# Reshaping a minibinder against an ACT domain-containing protein

The target is an ACT domain-containing protein from Methanobacteriaceae, possibly just one domain of it. Its site combines an exposed strand edge with neighbouring helices and loops.

Target sequence: MWKELSSAFEKYPARLSVAVKMIELGLRVGDDGKIYCGDLKINDASLAKVAEVDRRAIKSTIKSILKDEKLSNIFKNIIPAGTLLKNIAQNIGLGVLEIEVNHKNYGILTEVSKLIYSKKINIRQAYANDTHMNENPVLTIITESPIPGELLKEFLKIEGVTRVSIY

Starting 73-residue minibinder: DLEFEFDVDDDGENDDAAEAALPRAPAMFERVRNDGDDEDVTASVSASWEGNDLTVTFRINGVIIWRWRIHFN

Structure prediction before any mutation:
Amino acid sequence: MWKELSSAFEKYPARLSVAVKMIELGLRVGDDGKIYCGDLKINDASLAKVAEVDRRAIKSTIKSILKDEKLSNIFKNIIPAGTLLKNIAQNIGLGVLEIEVNHKNYGILTEVSKLIYSKKINIRQAYANDTHMNENPVLTIITESPIPGELLKEFLKIEGVTRVSIY
Amino acid sequence: DLEFEFDVDDDGENDDAAEAALPRAPAMFERVRNDGDDEDVTASVSASWEGNDLTVTFRINGVIIWRWRIHFN
């Protein structure tokens, strides 16, 4: 959990839930006190539903963010990362690799990239989930062409790897 | 669904069995994926460690078709 969130919302579980969901979804607080995904306004009720909180917690969370200079600087500047192609990769002929490791960001991307490049396959997207928001780090690689299943063994040899999935 | 279990000794006595069994799931995956006429089939192959246990899983459309567990001593 981000230190900035846990310290600020320690006593306010509903507000913490809202703040976490905003980060997960790439939502920012606008200067008008409204919630946006990029330039798209997000209504409070919709966010409250997915965060599983009362709608009043949305306004309380925004108020807390805006009165704290550090939280404001964080939440006013969030941008969405775009779509992770994983679930549509088959539909457009892309390969998918998922790798889970037992510790955070320990050079895994370098080793994975070397193996993929050894097969002359271009990487289209690389996404590493936030290690402070997730118990186990997961690296997702989307490739321009399917990854050979034979690489499963080679990915498993990389230090720290606990799980490999090829699609 | 099929489940297989192997023990591999530190001295390598089961290494040949593990070596023969470990590539099976990737080979099945390649065969299904390379069938160019079936656009509705999503195949995947995965392997995961839990302690000294390696579980290799082949799935079609999210359903486990084959699971293979190897215990390394």

At the start, the binder's second strand pairs with the target's backbone at T162, V164 and I166. Its first helix lies against target residues from I147 to K153, and the intervening loop reaches target Q90. All structures and binding effects here are computed rather than measured.

## T42L+V45I+A47Q

Let's talk about T42L+V45I+A47Q, which is predicted to hurt binding badly. In the starting binder, T42 hydrogen-bonds to target Q90, V45 pairs with target I166, and A47 pairs with target V164 while touching L152 and L156. The variant cannot be placed reliably. A polar glutamine may suit those leucines poorly, but its effect is not isolated.

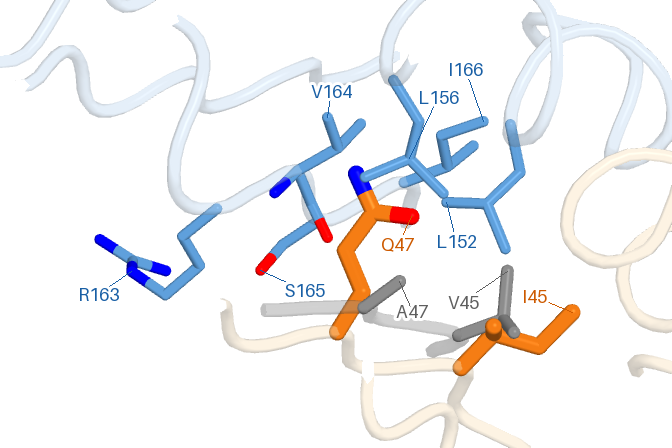
A47Q and V45I on the earlier pose, with old side chains gray, new ones orange and target residues, including L152, L156 and I166, blue. Only one of the repeated predictions is pictured each time, with dashes for its possible hydrogen bonds; the text goes by what most predictions agree on, which may be fewer bonds.

## P26F+E30T+L54R

Adding P26F+E30T+L54R to the starting binder is expected to weaken binding. F26 keeps proline's contact with target G149 and trades L152 for P148. T30 loses glutamate's hydrogen bond to the target's G149 backbone, and R54 gives up a hydrophobic contact with target L156. Either loss could matter.

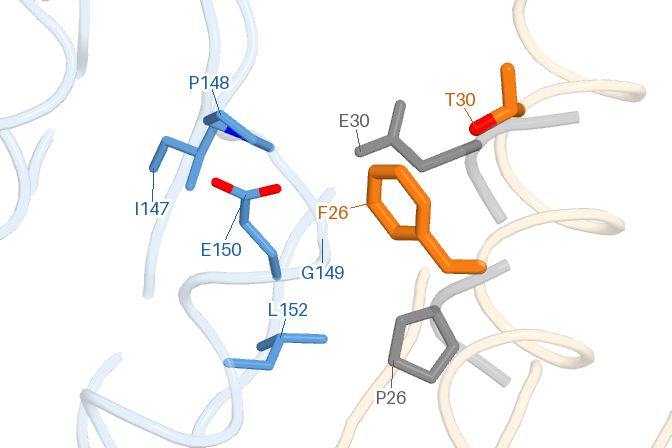
P26F and E30T beside target P148, G149 and L152.

## E19V+E30I

Consider E19V+E30I, which greatly worsens predicted binding and leaves the binder's placement uncertain. Binder E19 only grazes target K153, whereas E30 rests on target P148 and bonds to the G149 backbone. Isoleucine's side chain cannot make that bond, so position 30 is the likelier cause.

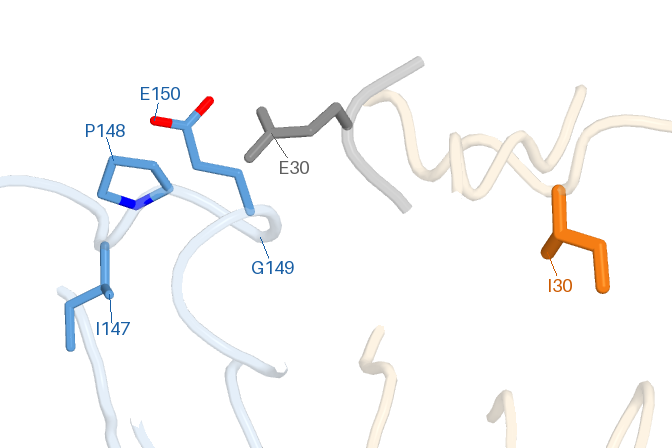
E30I on the earlier pose, near target P148 and G149.

## E19D+V41T+A43K

With E19D+V41T+A43K built in, the target is predicted to find the binder a looser partner. D19 gains a salt bridge to target K153, T41 keeps the backbone bond to target Q90, and K43 stays as peripheral as alanine. Binder T42 stops packing against Q90, but otherwise the contacts explain little.

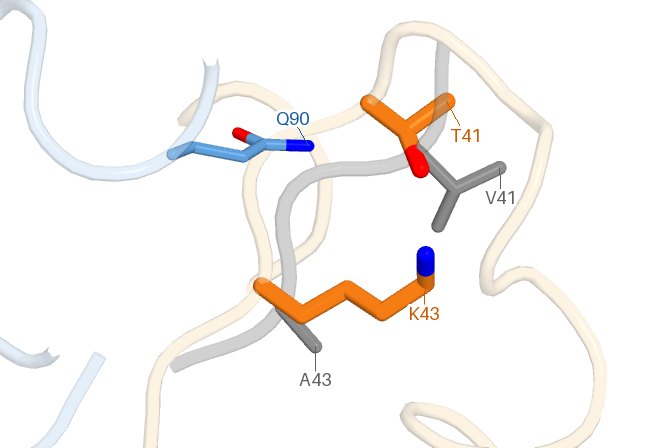
A43K and V41T near target Q90.

## V41L+A43G

Take V41L+A43G, which hurts modelled binding. L41 retains the backbone bond to target Q90, and G43, like alanine, only brushes target I166 and Y167. The contacts offer no explanation, though glycine might loosen the start of the binder's strand.

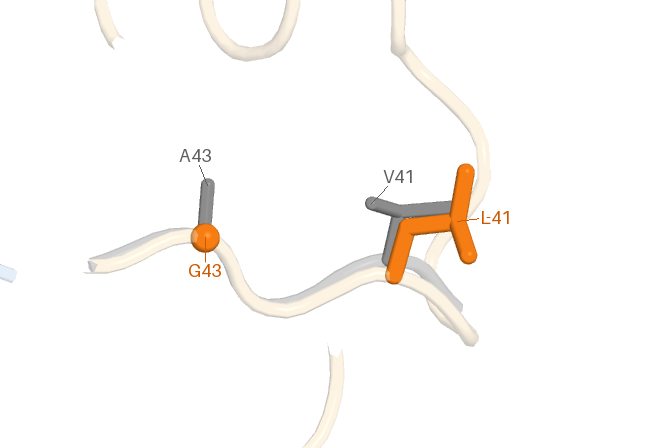
V41L and A43G, with no target residue near enough to draw.

## P26G+V45A+S48R

Adding P26G+V45A+S48R is predicted to tighten binding, and this variant becomes the running best. G26 largely withdraws from target G149 and L152, while binder L22 gains contact with L152. A45 keeps its backbone pairing with target I166 and now also packs against it. R48 adds a salt bridge to target E100, despite lying against the like-charged target R163. The two smaller residues may let the binder settle closer, although no substitution can be credited alone.

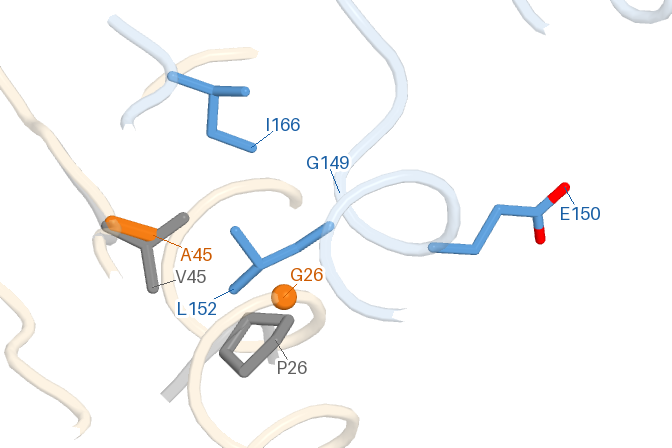
V45A and P26G with target G149, L152 and I166.

## R33Y+D40Y+A47W

Consider R33Y+D40Y+A47W, which makes computed binding far worse, with no dependable pose. In the running best, R33 lies against target Q90, P146 and Y167 and bonds to the L94 backbone, while binder D40 has no stable contact. Tyrosine probably cannot reproduce arginine's flexible reach, and tryptophan at 47 may crowd target L156.

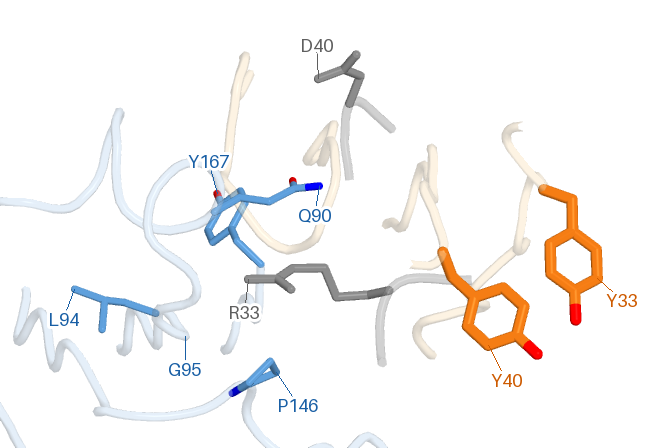
R33Y and D40Y on the earlier pose, near target Q90, L94, P146 and Y167.

## E30D+E39D+R48L

With E30D+E39D+R48L, the target is expected to find an essentially unchanged partner, and the running best stands. D30 preserves the bond to target G149, and D39 the backbone bond to target Q90. L48 still leans on target R163, losing both the E100 salt bridge and the like-charge encounter, effects that may offset each other.

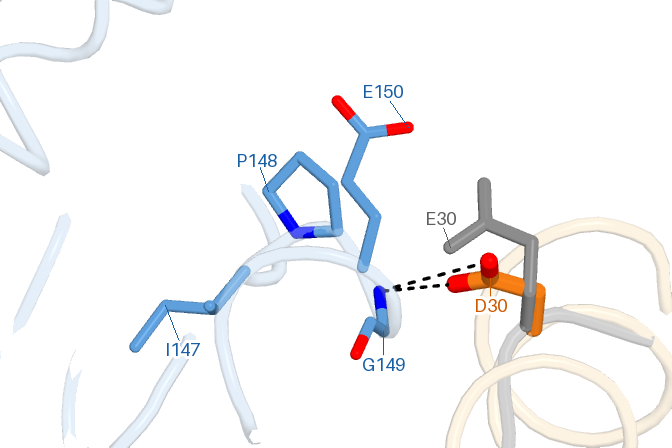
E30D beside target P148, G149 and E150.

## N34F+V41P

Let's turn to N34F+V41P, which is predicted to hurt binding severely. Binder N34 bonds to the target's I147 backbone, whereas F34 finds no lasting contact. Proline has no backbone amide hydrogen, which may explain why P41 loses valine's bond to target Q90. Two polar links thus disappear together.

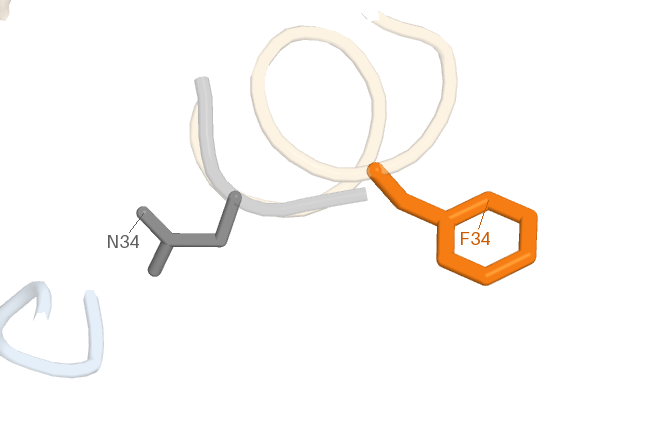
N34F, with the old binder laid onto the new pose and no target residue in range.

## E30A+A43S+R48E

Adding E30A+A43S+R48E is expected to weaken binding. A30 loses the bond to target G149, S43 remains marginal, and E48 touches target R163 but gives up the bridge to E100. Since the R48L variant tolerates losing that bridge, suspicion falls more on position 30.

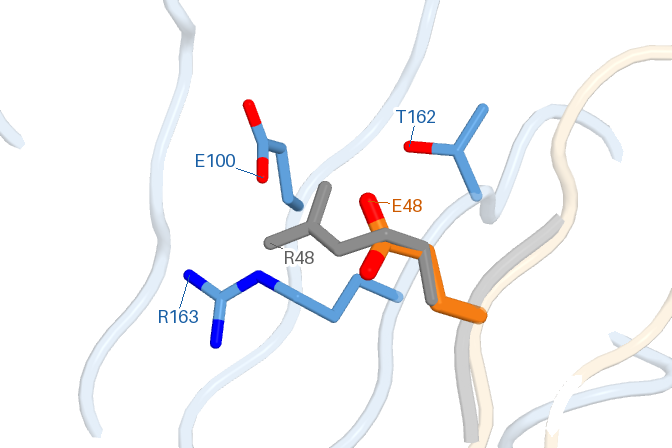
R48E with target E100, T162 and R163.

## F29Y+R33I+R48Y

Consider F29Y+R33I+R48Y, which sharply worsens predicted binding and yields no trustworthy pose. Binder F29 sits on target I166 and Y167, where an added hydroxyl may be hard to accommodate. I33 cannot supply arginine's hydrogen bond to target L94, nor Y48 the salt bridge to target E100.

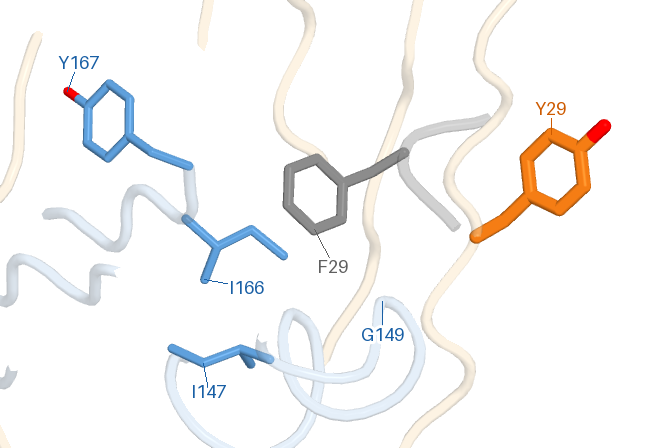
F29Y on the earlier pose, near target I147, I166 and Y167.

## F29Y+E30I+R33H

If F29Y+E30I+R33H is introduced, the binder is predicted to be a much looser partner. Its placement is again unresolved. Three helix contacts are disturbed at once: F29 with target I166 and Y167, E30 with target G149, and R33 with target L94. Their contributions cannot be separated.

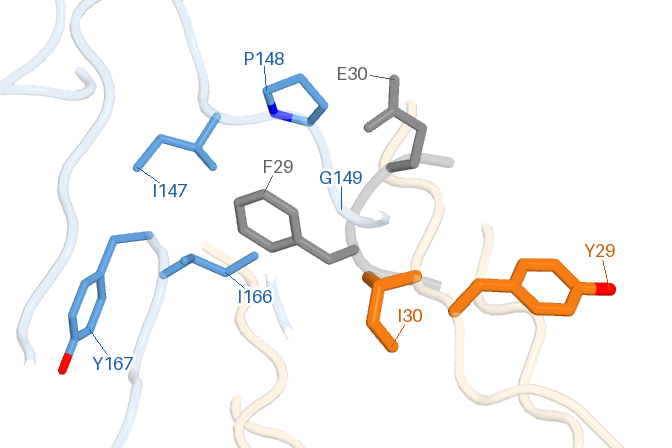
F29Y and E30I on the earlier pose, near target G149, I166 and Y167.

## P23D+S46T

Let's talk about P23D+S46T, which helps predicted binding and is carried into the new running best. P23 has no persistent contact, whereas D23 lies against target K153 and forms a salt bridge with it. Where S46 simply touches target S165, T46 hydrogen-bonds to it and packs against target R163. Both the complementary charge and threonine's extra methyl group plausibly contribute.

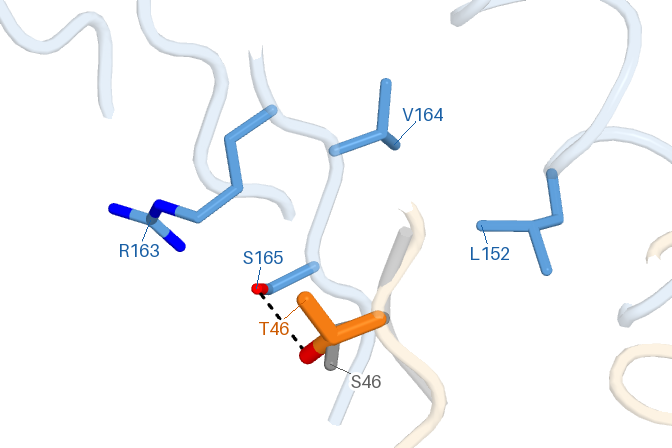
S46T beside target R163, V164 and S165.

## F29L+R48E

Adding F29L+R48E is expected to make little difference to binding, and neither substitution is kept. L29 holds target I166 but loses Y167, suggesting that a smaller hydrophobic residue can serve here. E48 switches the salt bridge from target E100 to R163, so this patch offers a partner for either charge.

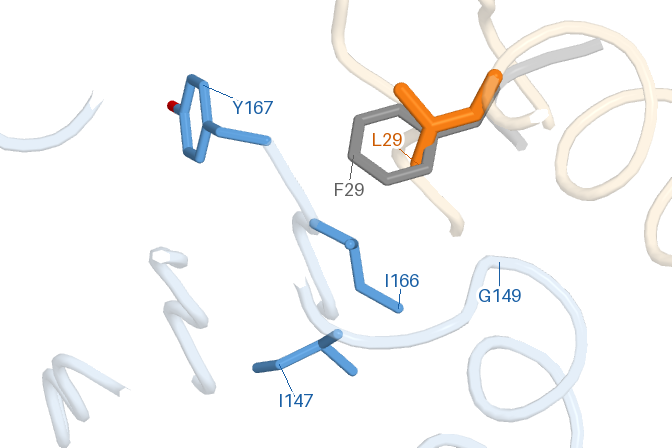
F29L with target I166 and Y167.

## G26Q+A43Y+A47V

Consider G26Q+A43Y+A47V, which greatly worsens modelled binding. Unlike glycine, Q26 packs against target G149, E150, L152 and K153. V47 adds target L152, and Y43 remains peripheral. Meanwhile binder L22, D23 and F29 lose packing against target L152, K153 and Y167, respectively. The added bulk may prop the helix out of position.

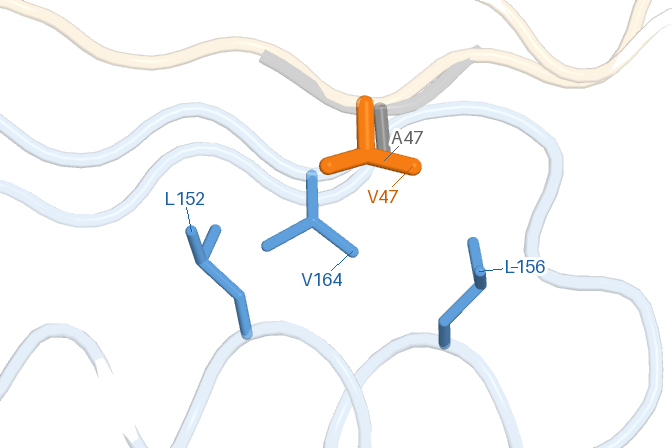
A47V with target L152, L156 and V164.

## D23Q+E30M+A47Y

With D23Q+E30M+A47Y, the target is predicted to find a far looser partner. Q23 loses the salt bridge to target K153, and M30 replaces the hydrogen bond to target G149 with packing. Y47 reaches target L152 and L156, but binder L22 loses both, along with K153, as though the ring displaces it.

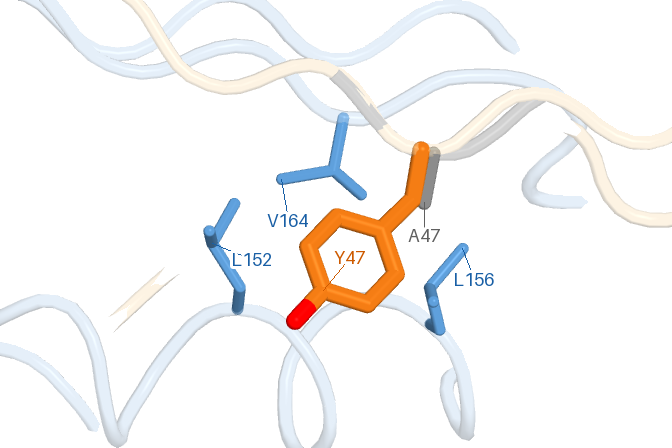
A47Y with target L152, L156 and V164.

## F29L+T42L+R48E

Take F29L+T42L+R48E, which leaves predicted binding about the same and is not retained. Again L29 keeps only target I166, and E48 bridges to target R163. L42 packs against target Q90, which threonine only skims, without evident benefit. That tolerance suggests T42L is not the main problem in the first variant.

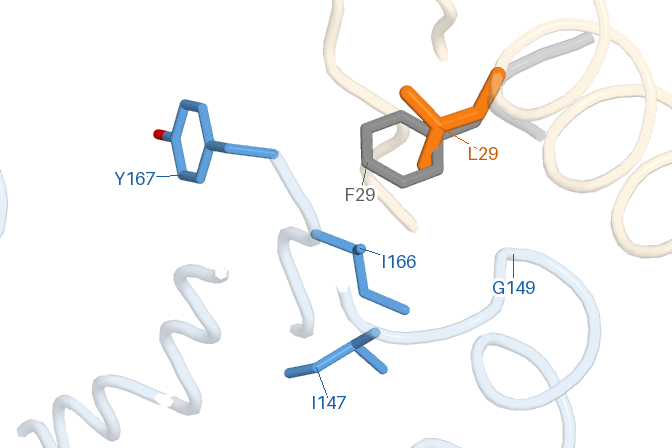
F29L near target I147, G149, I166 and Y167.

## T42H+A43P+W66V

Adding T42H+A43P+W66V is predicted to tighten binding, giving a new running best. H42 turns a glancing contact with target Q90 into packing and a hydrogen bond. P43 gains a backbone bond to Q90 as binder V41 loses its own, and proline may steady this arrangement. Neither W66 nor V66 has a consistent target contact, though an effect through the binder's fold remains possible.

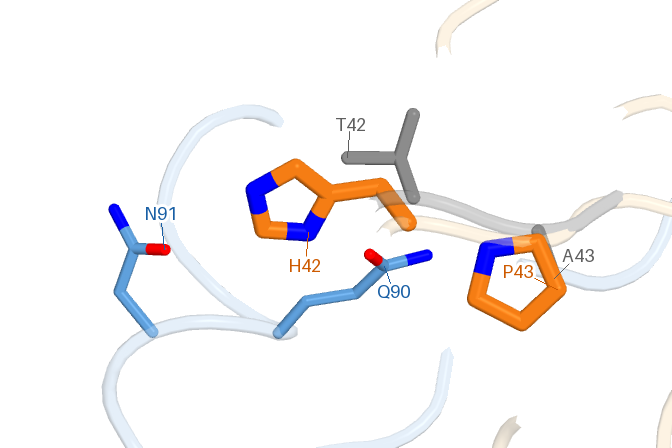
A43P and T42H beside target Q90 and N91.

## G26P+F29W

Consider G26P+F29W, which makes computed binding far worse. P26 now presses on target G149 and E150, and W29 adds contact with G149 and a bond to the target's I147 backbone. However, binder E30 and R33 lose their bonds to target G149 and L94, and binder L22 leaves target L152. Larger residues again seem to unseat the helix.

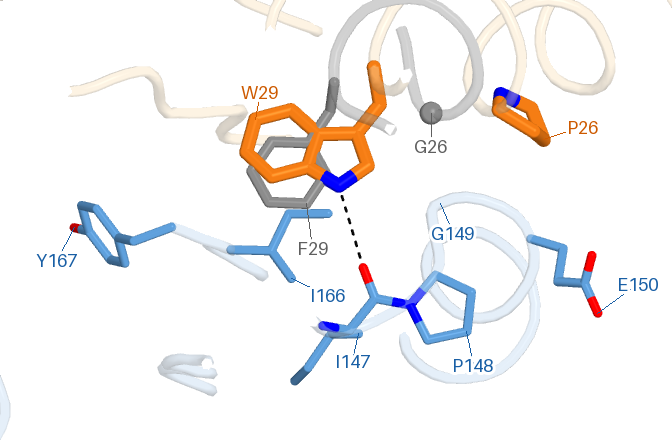
F29W and G26P with target I147, G149, I166 and Y167.

## The resulting design and what the target wants

The best design overall carries P23D+P26G+T42H+A43P+V45A+S46T+S48R+W66V. It is predicted to bind far better than the start, with a confidently modelled interface.

Final sequence: DLEFEFDVDDDGENDDAAEAALDRAGAMFERVRNDGDDEDVHPSATARWEGNDLTVTFRINGVIIVRWRIHFN

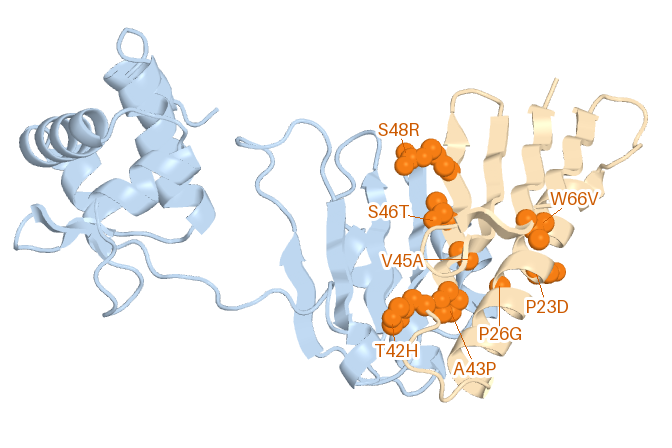
The final complex, with the target pale blue, the binder pale orange and side chains that differ from the start as orange spheres.

The predictions favor a binder strand paired with target T162, V164 and I166, with alanines at 45 and 47 and threonine at 46. Binder position 48 is permissive, accepting arginine, leucine or glutamate. Hydrophobic L22, W49 and L54 on the binder cover target L156, while H42 and P43 engage target Q90.

Along the binder's helix, they favor aspartate at 23 for target K153, glycine at 26, and phenylalanine or leucine at 29 against target I166. An acidic residue at 30 and arginine at 33 supply hydrogen bonds to the target's backbone.

Because the substitutions come in groups, these preferences are inferences. The predictions consistently disfavor variants that enlarge binder G26, F29 or A47, remove the acid at 30, or replace R33, even when the new side chains make contacts of their own.